Designing a minibinder for the DnaJ J domain

The starting design is an 88-residue minibinder that lays its second and third helices against a helical face of its target, the J domain of the chaperone protein DnaJ from Jannaschia sp.

Target sequence: DYYEVLGVSKGASADEIKKGFRTKAKELHPDRNADNPEAESQFKEANEAYDVLKDADKKAAYDRFG

Starting design: SNAERLSRIIKALNREIRRLIKESEEDKDHPKEKIKVVLEFLNKIDYYLEQIEKEIPDEEIEEKRKLISDLDDVAISAYILLFSLLAQ

Co-folded model of the target and the binder:
Amino acid sequence: DYYEVLGVSKGASADEIKKGFRTKAKELHPDRNADNPEAESQFKEANEAYDVLKDADKKAAYDRFG
Amino acid sequence: SNAERLSRIIKALNREIRRLIKESEEDKDHPKEKIKVVLEFLNKIDYYLEQIEKEIPDEEIEEKRKLISDLDDVAISAYILLFSLLAQ
């Protein structure tokens, strides 16, 4: 669930989605996530979620078909 | 005004991160130095996010929202660069 990946609600605005990605990226930052071998893959997952949810057409398709 | 000053600062930060991205694409040497530069840049972004909250009253919600949105874009660019450097 892309919304869950970014830590935002399904009703989140575009600005809230953007902030969600920034907050997630900050959480995965090496200084705050030392010795987390999954940080790189988790960032790629967050980036994928943001890429879909930031685009109105892709978001609408995702909301419809998952 | 405070909003105009912050807007100019955000535009300057955007130019800086775009330059850092271009330099990283053209020169793959010294990734640890580049990581440190990006981390310091991200600290600067956090500082200005706080300044927007402090200096722009809620009565100016449209200006505040735009400033935050523009600065979030800069931060996202910086995080994408950071993780690209860490993956090298």
């Amino acid at each position: 669930d892309y919304y869950e990946v970014l830590g935002v609600s399904k009703g989140a605005s575009a600005d809230e989605i953007k902030k969600g990605f920034r907050t997630k990226a900050k959480e995965l930052h090496p200084d705050r996530n030392a010795d987390n071998p999954e940080a790189e893959s988790q960032f790629k997952e967050a980036n994928e979620a943001y890429d879909v949810l930031k685009d109105a057409d892709k978001k609408a398709a995702y909301d419809r078909f998952g | 005004s405070n909003a105009e000053r912050l807007s100019r600062i955000i535009k300057a930060l955007n130019r800086e991160i775009r330059r850092l991205i271009k330099e990283s694409e053209e020169d793959k040497d010294h990734p640890k130095e580049k990581i440190k530069v990006v981390l310091e840049f991200l600290n600067k972004i956090d500082y200005y996010l706080e300044q927007i909250e402090k200096e722009i009253p809620d009565e100016e919600i449209e200006e505040k929202r735009k400033l935050i949105s523009d600065l979030d874009d800069v931060a996202i660019s910086a995080y994408i660069l950071l993780f690209s450097l860490l993956a090298q």

Binder helix 3 supplies most of the interface, running from the target's K18 and R22 past F21 and Y50 to L28 and P30. Helix 2 lies alongside and meets target R22, K26 and H29. Every structure and binding effect described here is computed, not measured. Each mutant is made from and compared with the baseline, the best design so far.

Problem. Binder Y79, on helix 3, rests against target A25 and K26. Describe the change in predicted affinity resulting from Y79Q.

Solution. Predicted affinity falls sharply. Glutamine touches target R22 and A25 but leaves K26, and binder D46 gains a salt bridge to R22. The aromatic ring probably covers this surface better. The baseline stands.

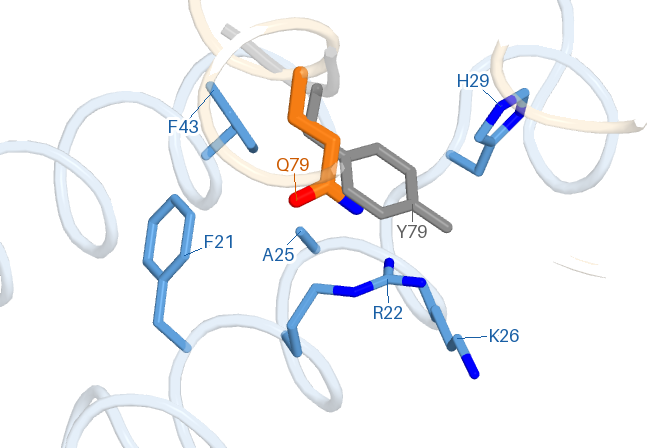
Y79Q near target R22, A25 and K26, with the old side chain gray, the new one orange and target residues blue. Dashes in these pictures mark polar contacts in a single prediction; some don't hold up in repeat predictions, and the text doesn't count them.

Problem. Binder D73, on helix 3, forms a salt bridge with target K18. Verdict on D73V?

Solution. Strongly detrimental, by prediction. The mutant has no reliable bound arrangement, plausibly because valine cannot pair with lysine's charge. D73 stays.

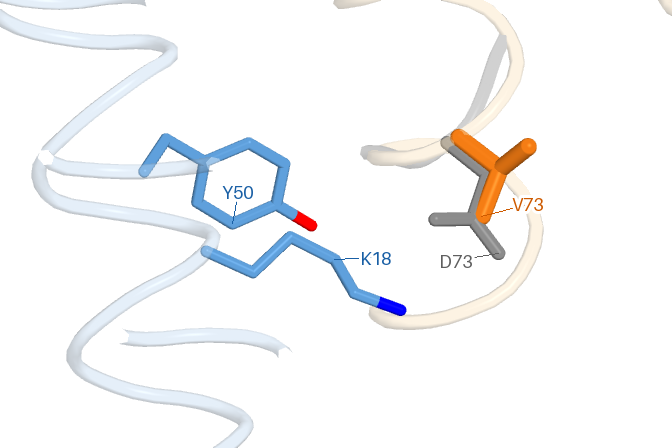
D73V laid onto the baseline's pose, beside target K18 and Y50.

Problem. Binder L49, on helix 2, leans on target R22. Does the L49K mutant enhance predicted binding?

Solution. No, it reduces predicted binding. Lysine puts a positive charge near R22, and repulsion likely outweighs a new salt bridge from binder D46 to that arginine. L49 stays.

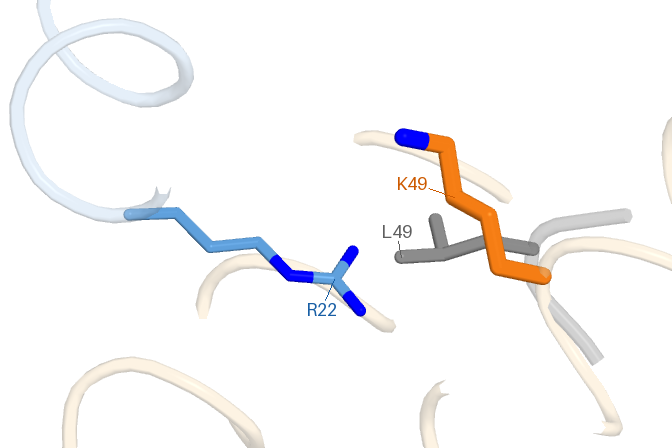
L49K beside target R22.

Problem. Binder D73 both touches target K18 and pairs with its charge. Indicate whether D73N raises, lowers or preserves predicted binding.

Solution. It lowers predicted binding. Asparagine still touches K18 and hydrogen-bonds to it, which suggests that the charge itself matters. The baseline keeps aspartate.

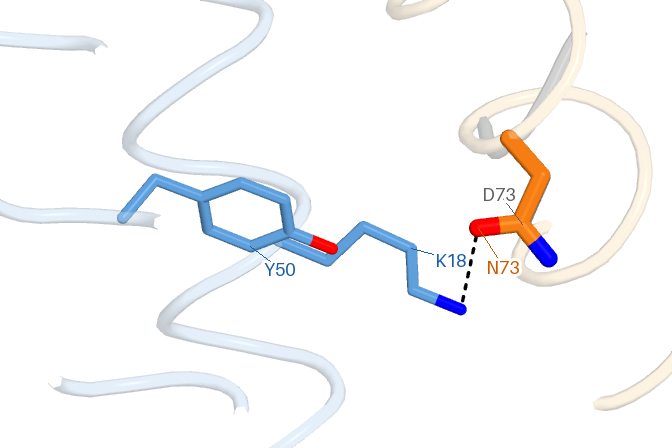
D73N beside target K18 and Y50.

Problem. D73W puts a large aromatic group in place of the same binder aspartate, the partner of target K18. Describe the change in predicted affinity.

Solution. Predicted affinity falls steeply, and no dependable complex emerges. Like valine, tryptophan forfeits the salt bridge, which is the likely cause. The mutation is dropped.

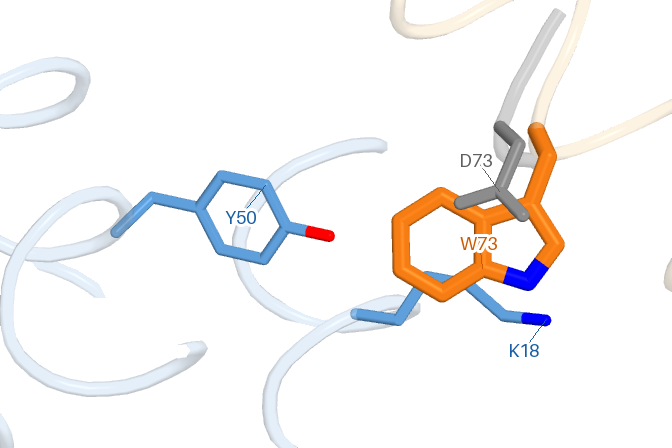
D73W beside target K18 and Y50.

Problem. Binder A75, on helix 3, touches target R22. Verdict on A75E?

Solution. Detrimental to predicted binding. Glutamate forms a salt bridge with R22 and binder L82 reaches target P30, but binder D73 stops packing against target K18. That disturbance may cost more than the new pair earns. A75 stays.

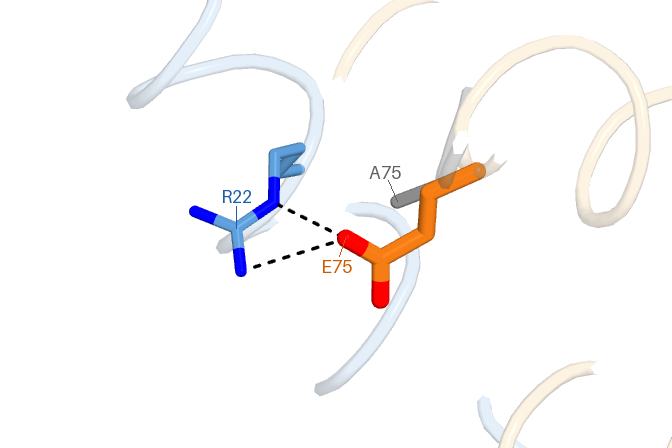
A75E beside target R22.

Problem. Binder I76, on helix 3, nestles among target K18, F21 and Y50. Does I76N enhance predicted binding?

Solution. Yes, it enhances predicted binding. Asparagine contacts target F21, R22 and Y50, and hydrogen-bonds to Y50 and the backbone of K18 and R22. Binder Y79 gains contact with R22, while binder D72 loses its packing against K18 and R22. The small amide seems to satisfy polar groups that isoleucine cannot. This mutant becomes the baseline.

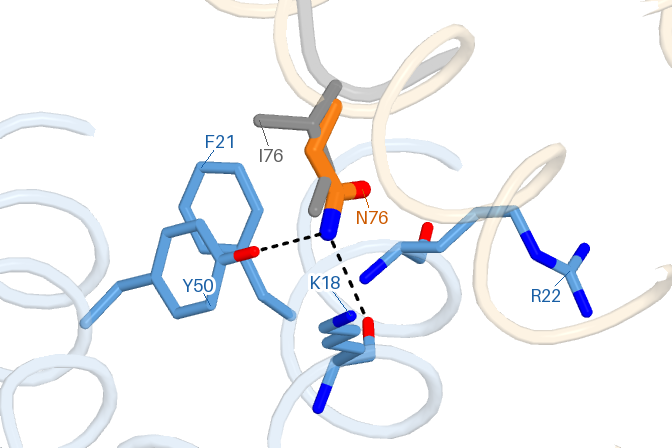
I76N among target K18, F21, R22 and Y50.

Problem. Binder L39, on helix 2, lies against target H29. Indicate whether L39D raises, lowers or preserves predicted binding.

Solution. It raises predicted binding. Aspartate hydrogen-bonds to H29, which binder L82 now also touches. A polar partner apparently suits this histidine better. L39D joins the baseline.

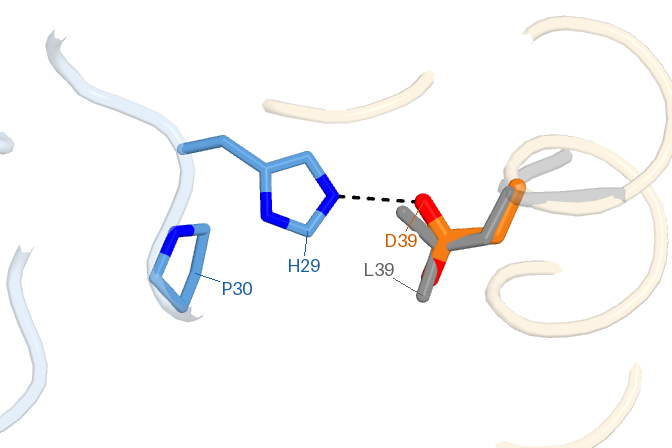
L39D beside target H29 and P30.

Problem. Binder N76 hydrogen-bonds to the target's backbone and Y50. Describe the change in predicted affinity resulting from N76F.

Solution. Predicted affinity drops greatly, and the binder cannot be placed with confidence. Phenylalanine cannot make those bonds and may be too bulky for the site. N76 stays.

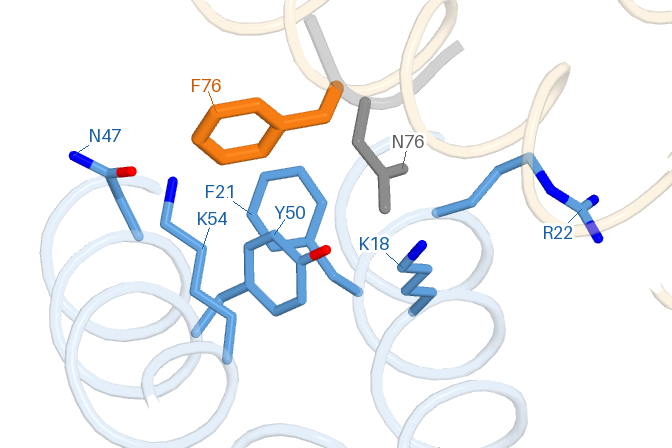
N76F among target K18, F21, R22 and Y50.

Problem. Binder D39 hydrogen-bonds to target H29, while on helix 3, D72 pairs with target R22, I80 touches F21 and L86 touches P30. Verdict on D39R, D72N, I80K and L86H together?

Solution. Detrimental, as modelled. R39 forms a salt bridge with target D31, N72 only grazes target K18, K19 and R22, and H86 stays on P30. K80 touches target F21 and Y50, hydrogen-bonds to N47 and pairs with D51, but sits near positive K54. That repulsion or the lost bonds at 39 and 72 could be responsible, though no single mutation can be blamed. None is kept.

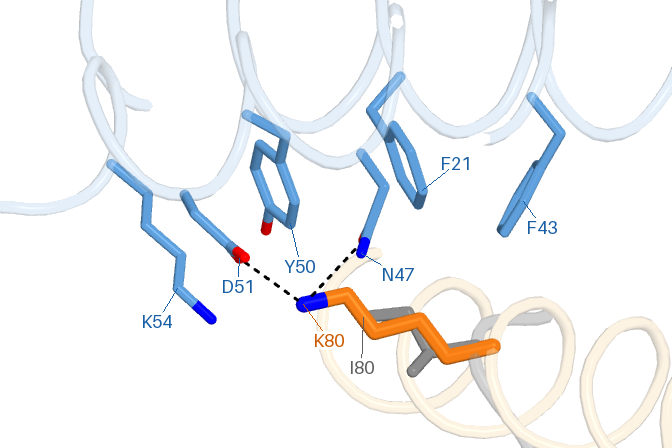
I80K near target F21, N47, Y50, D51 and K54.

Problem. Binder L49 sits against target R22. Does L49F enhance predicted binding?

Solution. No, predicted binding is essentially unaltered. Phenylalanine makes the same contact, so either nonpolar side chain appears to serve. The baseline is unchanged.

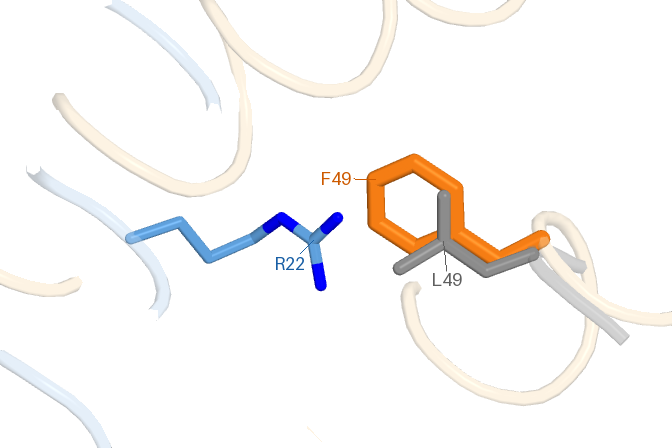
L49F beside target R22.

Problem. Binder L86 rests on target P30. Indicate whether L86K raises, lowers or preserves predicted binding.

Solution. It roughly preserves predicted binding. Lysine still touches P30, its carbon chain perhaps standing in for leucine, while binder D39 comes near the like-charged target D31. The baseline retains L86.

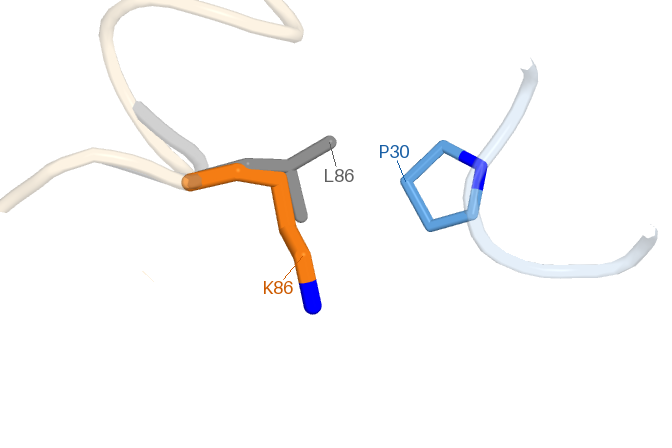
L86K beside target P30.

Problem. Binder F41 and N43, on helix 2, make no steady target contact, whereas L49 touches target R22 and D72 forms a salt bridge with it. Describe the change in predicted affinity resulting from F41L, N43K, L49F and D72L together.

Solution. Predicted affinity rises. L72 spreads across target K18, K19 and R22, F49 meets R22, and L41 and K43 still lack steady contacts. Binder D46 gains a salt bridge to R22, which loses its contacts with binder A75 and Y79 and its backbone bond to N76. Leucine may suit the carbon stems of these basic residues, but only L49F has been tried alone, so credit remains uncertain. All four mutations enter the baseline.

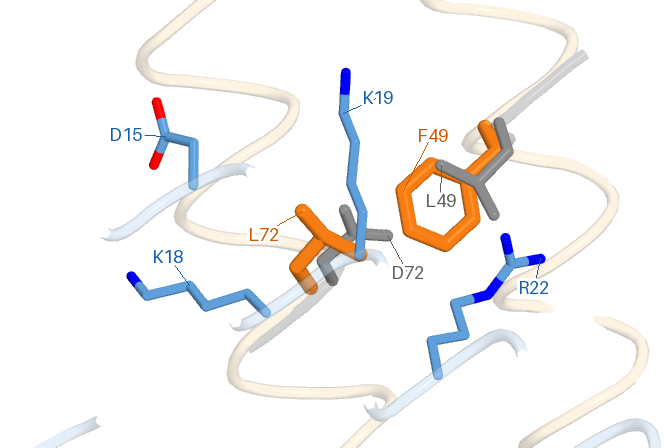
D72L and L49F near target K18, K19 and R22.

Problem. Binder L86 still contacts target P30. Verdict on L86Y?

Solution. Strongly detrimental to predicted binding. Tyrosine keeps the P30 contact and binder F83 joins it, but binder D73 loses its salt bridge to target K18, and L72 and N76 stop packing against R22. The larger ring may lever helix 3 out of position. L86 stays.

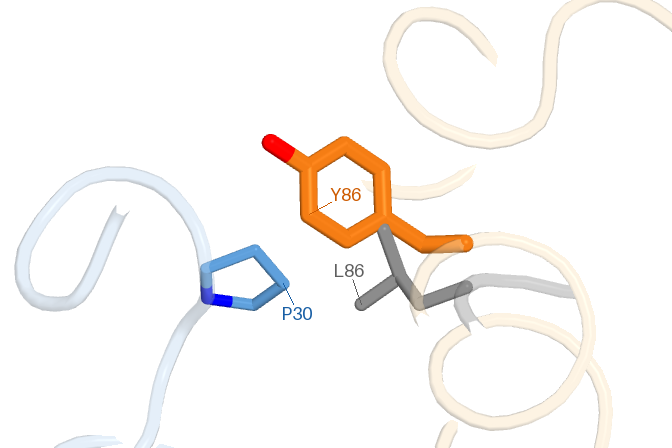
L86Y beside target P30.

Problem. Binder D46, on helix 2, pairs with target R22 in this baseline. Does D46S enhance predicted binding?

Solution. No, it greatly reduces predicted binding, leaving the binder's placement uncertain. Short, neutral serine presumably cannot replace the salt bridge. D46 stays.

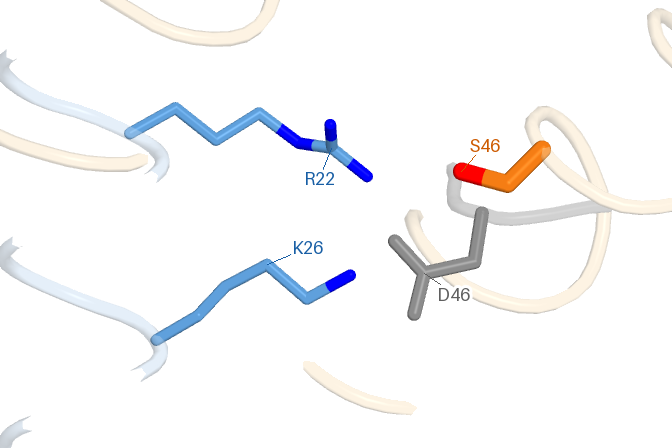
D46S laid onto the baseline's pose, near target R22 and K26.

Problem. Along binder helix 3, R65 pairs with target D15, L72 covers K18, K19 and R22, N76 bonds to Y50 and the K18 backbone, and F83 touches L28 and F43. Indicate whether combining R65Y, L72D, N76F and F83K raises, lowers or preserves predicted binding.

Solution. It lowers predicted binding severely, with no trustworthy complex to inspect. N76F alone is very harmful in an earlier baseline and could suffice here, but the mutations' effects cannot be separated. None is kept.

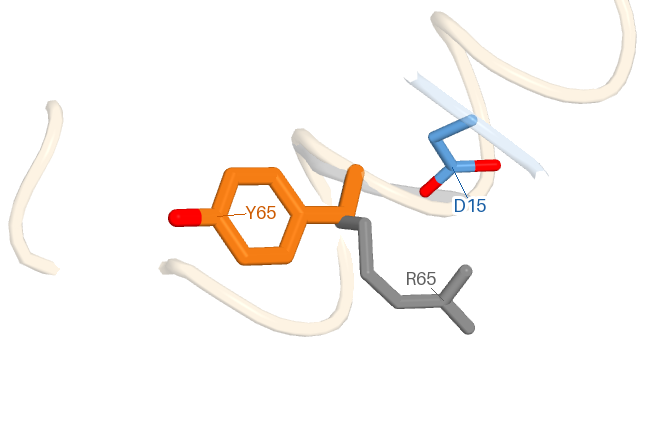
R65Y laid onto the baseline's pose, beside target D15.

The best design overall carries L39D, F41L, N43K, L49F, D72L and I76N. It is predicted to bind far better than the start, with a confidently modelled interface.

Final design: SNAERLSRIIKALNREIRRLIKESEEDKDHPKEKIKVVDELLKKIDYYFEQIEKEIPDEEIEEKRKLISDLLDVANSAYILLFSLLAQ

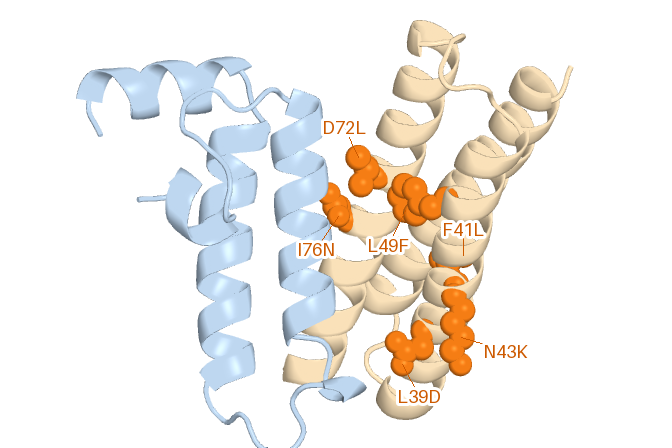
The final complex, with the target pale blue, the binder pale orange and side chains that differ from the start as orange spheres.

The predictions favor a binder that meets target K18 and R22 with aspartates at binder positions 73 and 46, and with nonpolar side chains at 49 and possibly 72. They favor asparagine at 76, bonding to the target's backbone and Y50, aspartate at 39 for target H29, and tyrosine at 79 over target A25 and K26. Leucine or lysine serves at 86. Binder R65 and S69 add polar contacts, and I80 and F83 nonpolar ones, though none is tested alone.

The predictions disfavor removing the charge at binder 46 or 73, placing lysine at 49 or glutamate at 75, trading the ring at 79 for glutamine, and putting large aromatic rings at 76 or 86.